# Mutational analysis of a nanobody against a PqqD family chaperone

The starting design is a 122-residue nanobody (VHH) that, as modelled, makes no steady contact with its target, a lasso peptide biosynthesis chaperone of the PqqD family. All structures and binding effects here come from computation, not experiment.

Target sequence: MLKPSPHVVLTKSQDAAVLLDKRSGSYYRLNPLAVAVYEGLAAGTSQEAVVEELQARFPDARERIEGDVARLIASLRSARLLADA

Starting design: DVQLVESGGGSVQAGGSLRLSCAASGRTSSIFAMAWFRQAPGKEREFVVAILRDTGDASYADSVKGRFTISVDNAKDTVYLQMNSLKPEDTAVYYCAAIYFDDGDPFSYKYWGLGTQVTVSS

Structure prediction before any mutation:
């Protein structure tokens, strides 16, 4: 089960949603898909359930969403912004 | 480009307080966030706190949360760091840093001050 890393906080400016890594001080910009995925995982929703919720909300993108979410999650894990529970 | 100048450092006994300032000049309108870092002798530089200029939303390293408070005065392009309940392990050179809003990922601190020394004796 994936969850946000404990040293990472989500914050929102007027112009952007960003993650702050409190160990490095680095900010990472999140697009709207990334915010939805991150917030779902932070709330305890599984990756599979996040994908299903997004597929229901955006039926025109249904076939691409699983791949897009998987790539996003891989990037967030590589940057140590997500961790296994 | 932006220049950052820290002030307010000094020596204080444990339990005391200091207030640091970081004044920004130059192209300050592009600053997205400002932060404080510190570096003790023989240690790597560590994050202390960052603040978003537009909302004032601040995030603190766990080691200083509850003791340090950051604020921003956007009219003066200055951030302040109020340091209370100081401990000897807070002894370090404190650096102000800034991030422009840019296309980079991750955003990187490209502008740094020269630092101000804080010494906390027991």
């Amino acid at each position: 089960m994936l969850k946000p890393s404990p040293h990472v906080v989500l914050t929102k400016s007027q112009d952007a949603a960003v993650l702050l890594d409190k160990r490095s001080g680095s900010y990472y910009r999140l697009n709207p898909l990334a915010v939805a995925v991150y917030e779902g995982l932070a709330a305890g929703t599984s990756q599979e359930a996040v994908v299903e919720e997004l597929q229901a909300r955006f039926p025109d993108a249904r076939e691409r969403i699983e791949g897009d979410v998987a790539r996003l999650i891989a990037s967030l894990r590589s940057a140590r912004l997500l961790a296994d529970a | 480009d932006v220049q950052l100048v820290e002030s307010g450092g000094g020596s204080v006994q444990a339990g005391g307080s200091l207030r640091l300032s970081c004044a920004a000049s130059g192209r300050t309108s592009s600053i997205f966030a400002m932060a404080w870092f510190r570096q003790a002798p023989g240690k790597e530089r560590e994050f202390v706190v960052a603040i978003l200029r537009d909302t004032g939303d601040a995030s603190y390293a766990d080691s200083v949360k509850g003791r340090f408070t950051i604020s921003v005065d956007n009219a003066k392009d200055t951030v302040y760091l109020q340091m209370n309940s100081l401990k000897p392990e807070d002894t370090a050179v404190y650096y102000c840093a800034a991030i422009y809003f840019d296309d980079g990922d991750p955003f990187s601190y490209k502008y740094w001050g020269l630092g101000t020394q804080v010494t906390v004796s027991s």

Numbering runs sequentially along each chain and follows no antibody scheme. All mutations are in the binder. Each design is built on and compared with the template, the best design up to that point.

## Positions across the three CDR loops

The design with F32L in CDR1 and S59D in CDR2 is predicted to underperform the template by a wide margin. Neither original residue holds a steady contact, and the variant has no reliable pose to explain the loss.

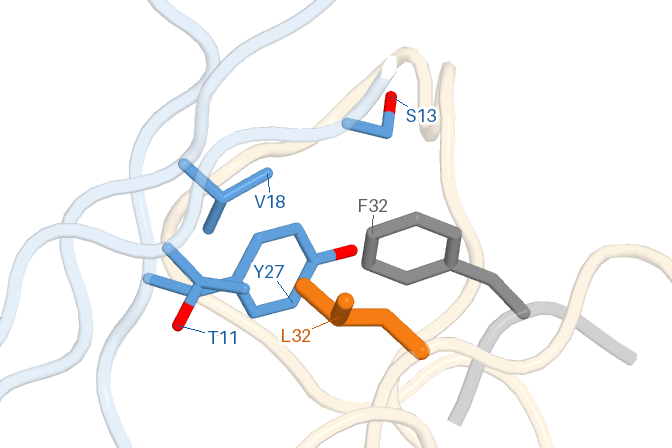
F32L beside target T11, S13, V18 and Y27, with the old side chain gray, the new one orange and target residues blue. In every panel, a dashed line is a polar contact in that particular model; the discussion ignores those that don't recur across predictions.

I51V and D54Y in CDR2, with P106R in CDR3, make predicted binding much weaker. These positions also start without stable contacts, and the variant cannot be placed with confidence.

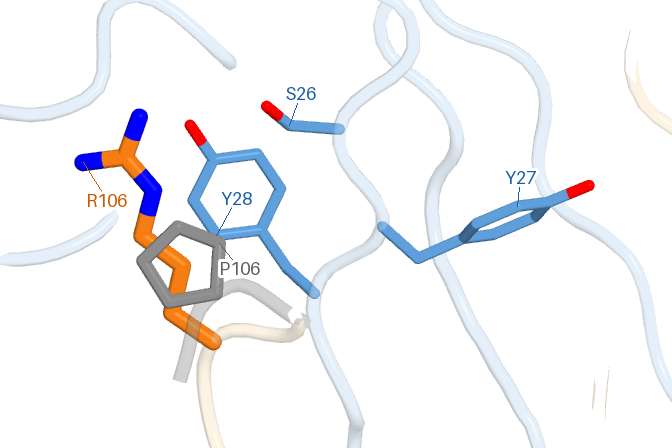
P106R near target S26, Y27 and Y28.

The computed outcome of F32T with L52M is a loss of binding. A small polar residue replaces a CDR1 ring and a flexible one replaces a CDR2 leucine, but no dependable pose emerges to interpret.

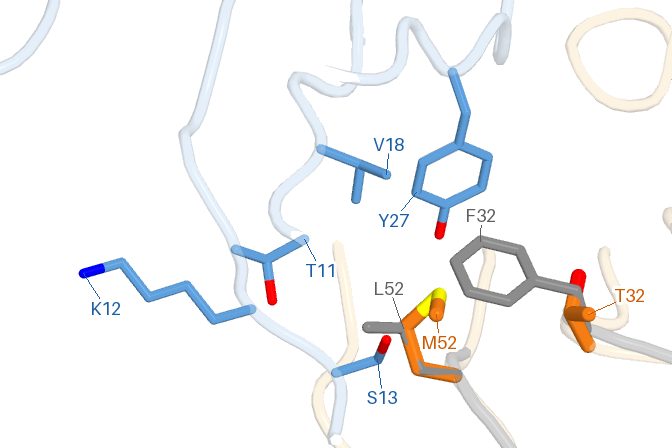
F32T and L52M, laid onto the template's pose, near target T11, K12, S13, V18 and Y27.

L52V, I99R and D103S together are predicted to be strongly detrimental. The two CDR3 mutations make that loop more positive, though without a settled pose the role of charge is unknown.

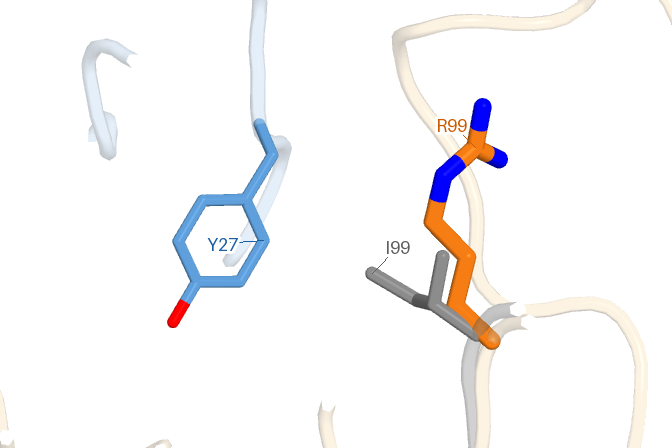
I99R, laid onto the template's pose, near target Y27.

With L52I, D57T and D103E, the predicted interface is about as good as the template's. The pose shifts: binder I52 now packs against target S13 and Y27, T57 grazes target T11 and K12, and E103 stays unengaged. Binder F47, T55 and S59 also find contacts, yet the starting design remains the template.

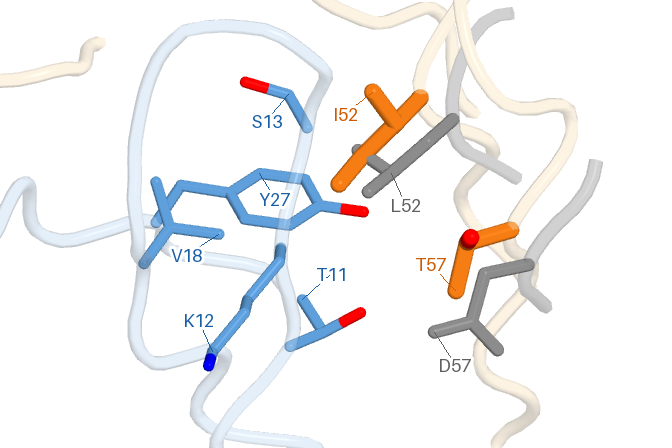
L52I and D57T near target T11, K12, S13, V18 and Y27.

The design with D57T and F101V outperforms the template in the prediction. Both positions go from no steady contact to a light one, T57 with target T11 and V101 with target R29. The pose shifts, bringing binder F47, L52 and D54 against target S24, S13 and Q14, respectively. This reseating may matter more than either light contact, and both mutations carry forward.

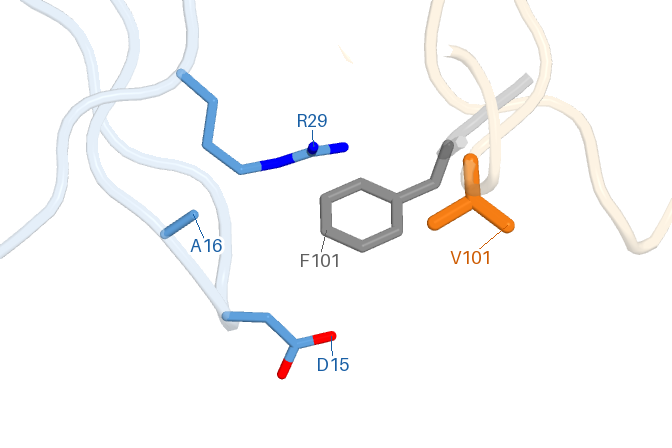
F101V near target D15, A16 and R29.

V101F, F107K and Y109K, all in CDR3, make predicted binding much stronger. The restored F101 packs against target Y27 and R29, where valine only brushed R29. Position 107 trades packing on those two residues and a backbone hydrogen bond to Y27 for packing on target Y28, while position 109 releases target G25.

In the framework, binder F37 meets target S24 and G25 and the Y60 backbone bonds to target K22, although some packing by binder F47, S59 and P106 is lost. CDR3 appears to settle differently along the target strand. No single mutation can be credited, and all three enter the template.

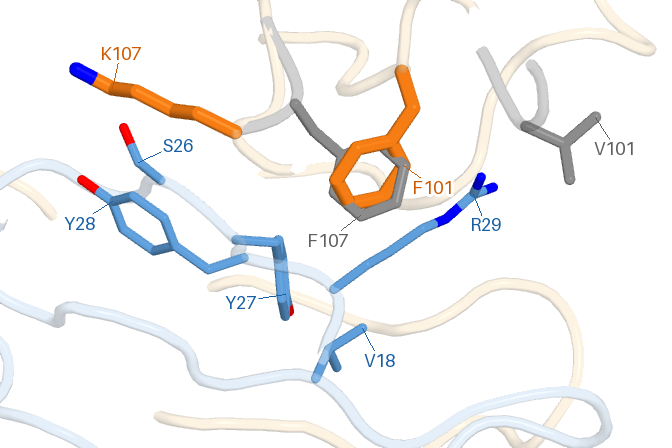
F107K and V101F among target V18, S26, Y27, Y28 and R29.

## Around target Y27 and R29

The predicted outcome of F101L with P106I is no real change in binding. L101 loses the ring's contact with target Y27 but still packs on target R29 and adds a backbone hydrogen bond to it. I106 keeps proline's backbone bond to R29 and gains no packing.

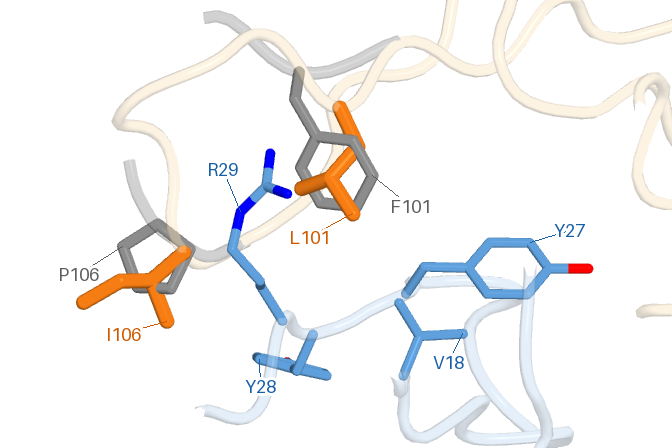
F101L and P106I near target V18, Y27, Y28 and R29.

F101L alone is likewise predicted to be neutral, so the template keeps F101. Leucine makes the same exchange, while the binder D102 backbone bonds to target R29 and D103 forms a salt bridge with it. These bonds may offset the lost packing, which includes binder K110 on target G25. By comparison, P106I adds little.

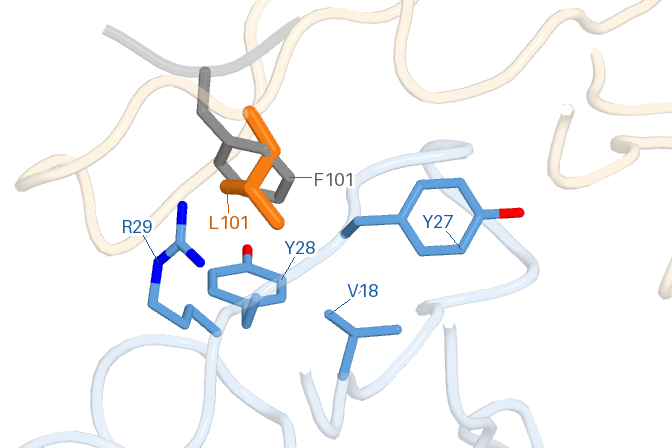
F101L near target V18, Y27, Y28 and R29.

With I99F, F101V and S108A, the modelled interface is far worse than the template's. F99 adds target G25 to its contact with Y27, but V101 no longer reaches Y27. A108 keeps the backbone pairing with Y27 while lacking the hydroxyl that gave serine another bond to that backbone. Binder D54 also loses a backbone bond to target Q14. Any of these changes could contribute.

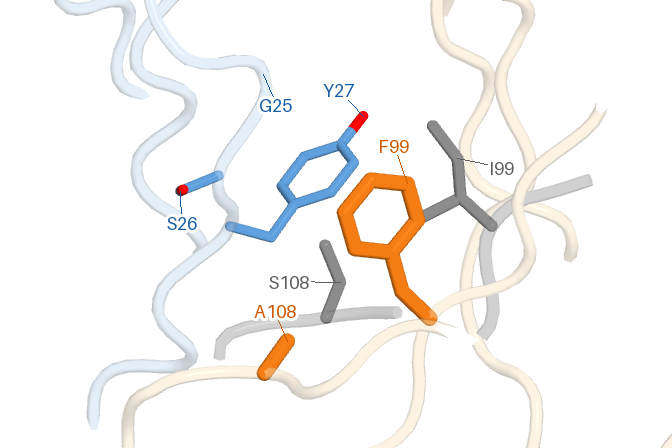
S108A and I99F beside target G25, S26 and Y27.

The design with F32Y, A50T and I99V is predicted to underperform the template. Y32 retains only target Y27 from phenylalanine's contacts with S13, V18 and Y27, and V99 still touches Y27. T50 adds a hydrogen bond to Y27 and packing on target L20. These gains apparently fail to compensate for loosening around target S13 and Q14, where binder L52 and D54 also lose contacts.

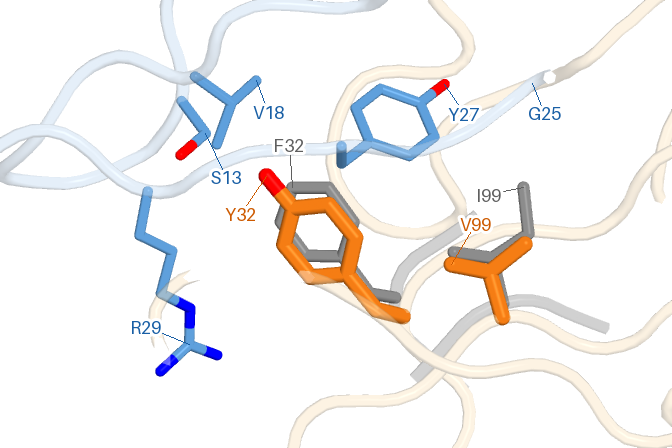
F32Y and I99V near target S13, V18, G25, Y27 and R29.

D54S, F101E and K107W make computed binding much weaker. They replace residues that engage target S13 and Q14, Y27 and R29, and Y28, respectively. The variant has no trustworthy pose, so the cause cannot be located.

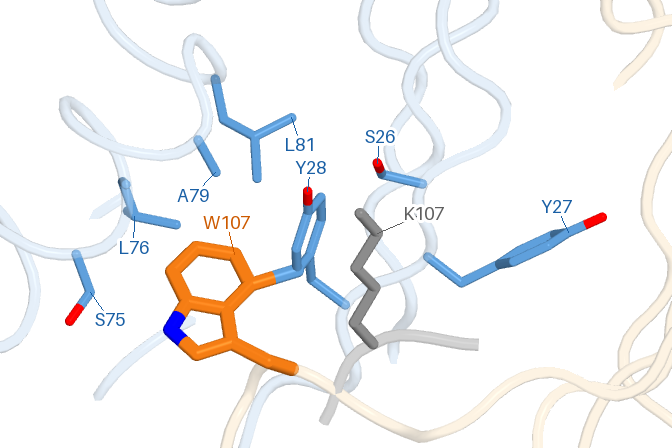
K107W near target S26, Y27, Y28, S75, L76, A79 and L81.

The predicted outcome of F32M with F101W is a loss of binding. W101 keeps target Y27 and R29 and also reaches V18, but M32 holds none of phenylalanine's three contacts. Losing the flat CDR1 ring is a plausible cause, though it is not tested alone.

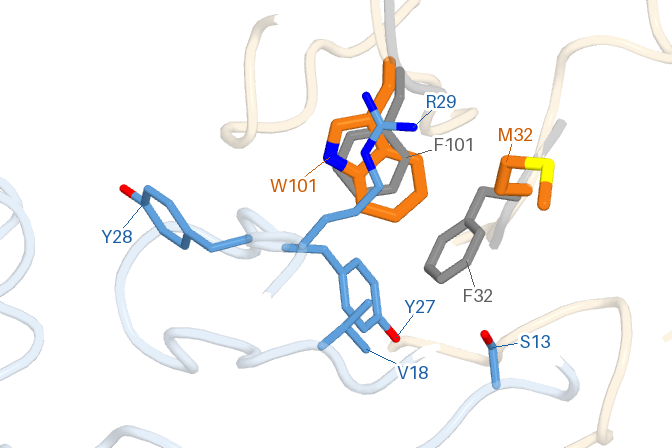
F101W and F32M near target S13, V18, Y27, Y28 and R29.

## The CDR2 and CDR3 sides of the interface

I51L is expected to be neutral for binding and is not retained. Both isomers only skim target Y27, so their difference in branching probably matters little to the interface.

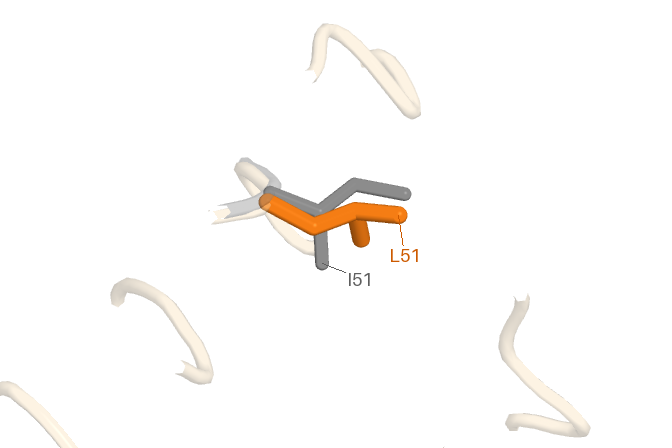
I51L, with no target residue close enough to be drawn.

With L52F and S108D, the predicted interface is far worse than the template's. F52 adds target K12 and V18 to leucine's contacts with T11, S13 and Y27. D108 preserves serine's bonds to target Y27 and also presses against S26. However, the binder D54 and Y60 backbones lose their bonds to target Q14 and K22, suggesting that the added bulk disturbs the surrounding fit.

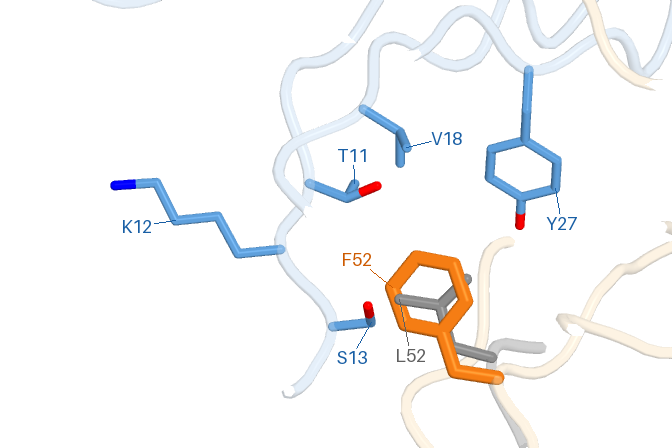
L52F near target T11, K12, S13, V18 and Y27.

The design with F101L, P106I and S108N is predicted to fall far short of the template. Because the first two mutations are neutral together, the loss points to S108N. L101 again packs only on target R29, and I106 keeps its backbone bond there. N108 retains the bonds to target Y27 but also contacts S26, while binder K110 lets go of target S24 and G25. The site may be too tight for an amide.

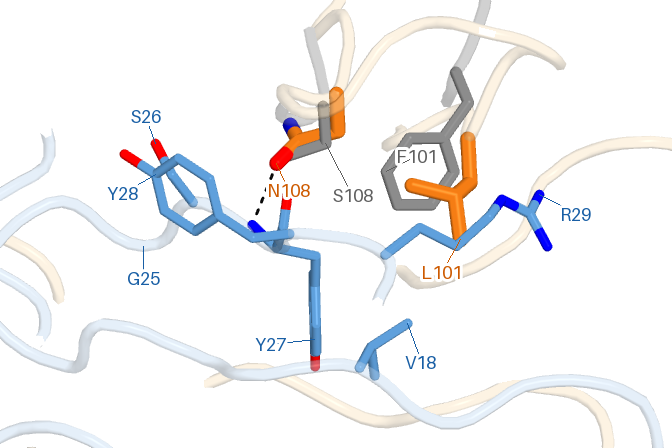
S108N and F101L near target V18, G25, S26, Y27, Y28 and R29.

L52W and F101Y make predicted binding weaker. Y101 reproduces phenylalanine's contacts, whereas W52 leaves target Y27 and spreads onto K12, A16 and V18. Binder F32 and D54 lose packing on target S13, and D54 loses a backbone bond to Q14. As with F52, a large ring may displace its neighbours.

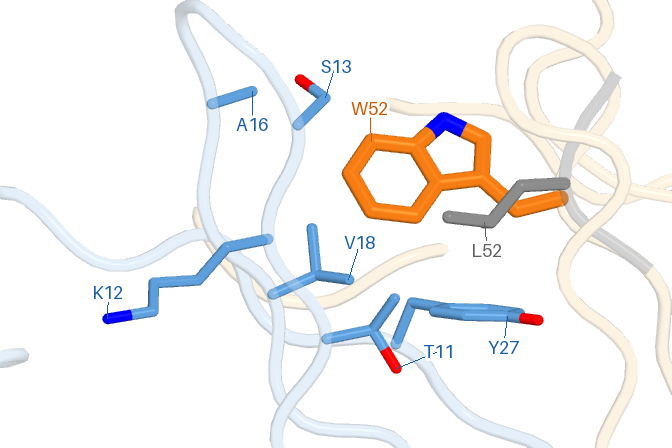
L52W near target T11, K12, S13, A16, V18 and Y27.

The computed outcome of P106W is a gain in binding. Tryptophan keeps proline's backbone bond to target R29 and adds packing against Y28, L30 and L81 and the helical residues S75, L76 and A79. The binder D102 and D105 backbones also bond to R29. The broad indole probably covers a largely hydrophobic patch that proline and isoleucine leave unused. W106 joins the template.

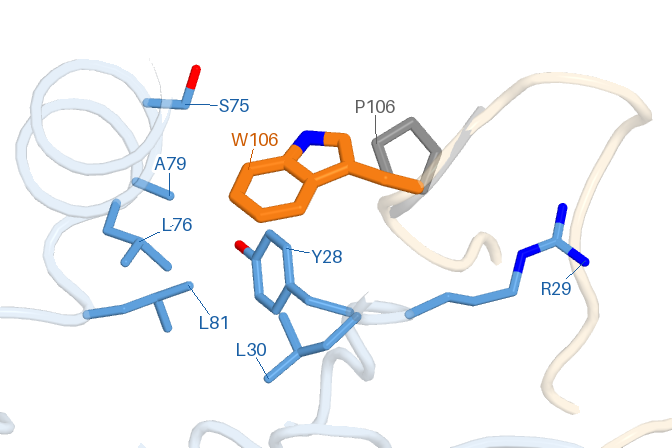
P106W among target Y28, R29, L30, S75, L76, A79 and L81.

D54S with K107T is predicted to be detrimental. T107 packs on target Y28 as lysine does, but S54 loses all of aspartate's packing and hydrogen bonds at target S13 and Q14. Binder F32 and L52 also leave S13. This suggests that D54 anchors the CDR2 side, although K107T may contribute.

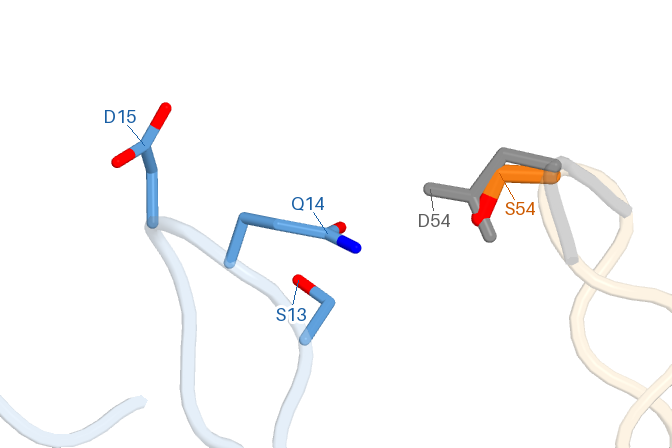
D54S beside target S13, Q14 and D15.

## What the target wants from a binder

The best design carries D57T, P106W, F107K and Y109K. It has a confidently modelled interface and is predicted to bind far better than the starting design.

Final design: DVQLVESGGGSVQAGGSLRLSCAASGRTSSIFAMAWFRQAPGKEREFVVAILRDTGTASYADSVKGRFTISVDNAKDTVYLQMNSLKPEDTAVYYCAAIYFDDGDWKSKKYWGLGTQVTVSS

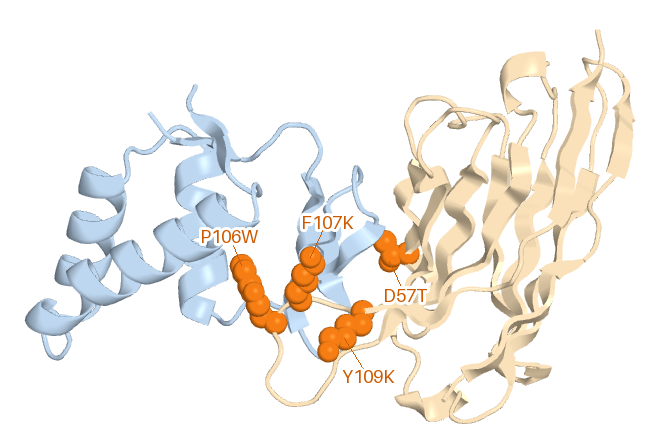
The final complex, with the target pale blue, the binder pale orange and side chains that differ from the start as orange spheres.

The predictions favor a CDR3 that pairs with the target backbone at Y27 and R29, through binder positions 108 and 106. Position 106 does best with a large aromatic that reaches the patch around target L30, L76 and L81. Position 108 appears to need serine's small size and hydroxyl, and position 101 accepts phenylalanine or leucine against target R29. Lysines at 107 and 109 belong to the largest predicted gain, though their separate roles are unresolved.

Binder F32, A33, A50, L52 and I99 provide a nonpolar surround for target Y27, while D54 hydrogen-bonds to target Q14. In the framework, F37 and F47 cover target G25, and D62 forms a salt bridge with target K22.

The predictions disfavor asparagine at 108 most clearly. On evidence from combined mutations only, they also disfavor alanine or aspartate there, aromatic rings at 52, and replacing F32 or D54. Extra contacts at one position tend not to help when neighbouring residues lose their hold on the target.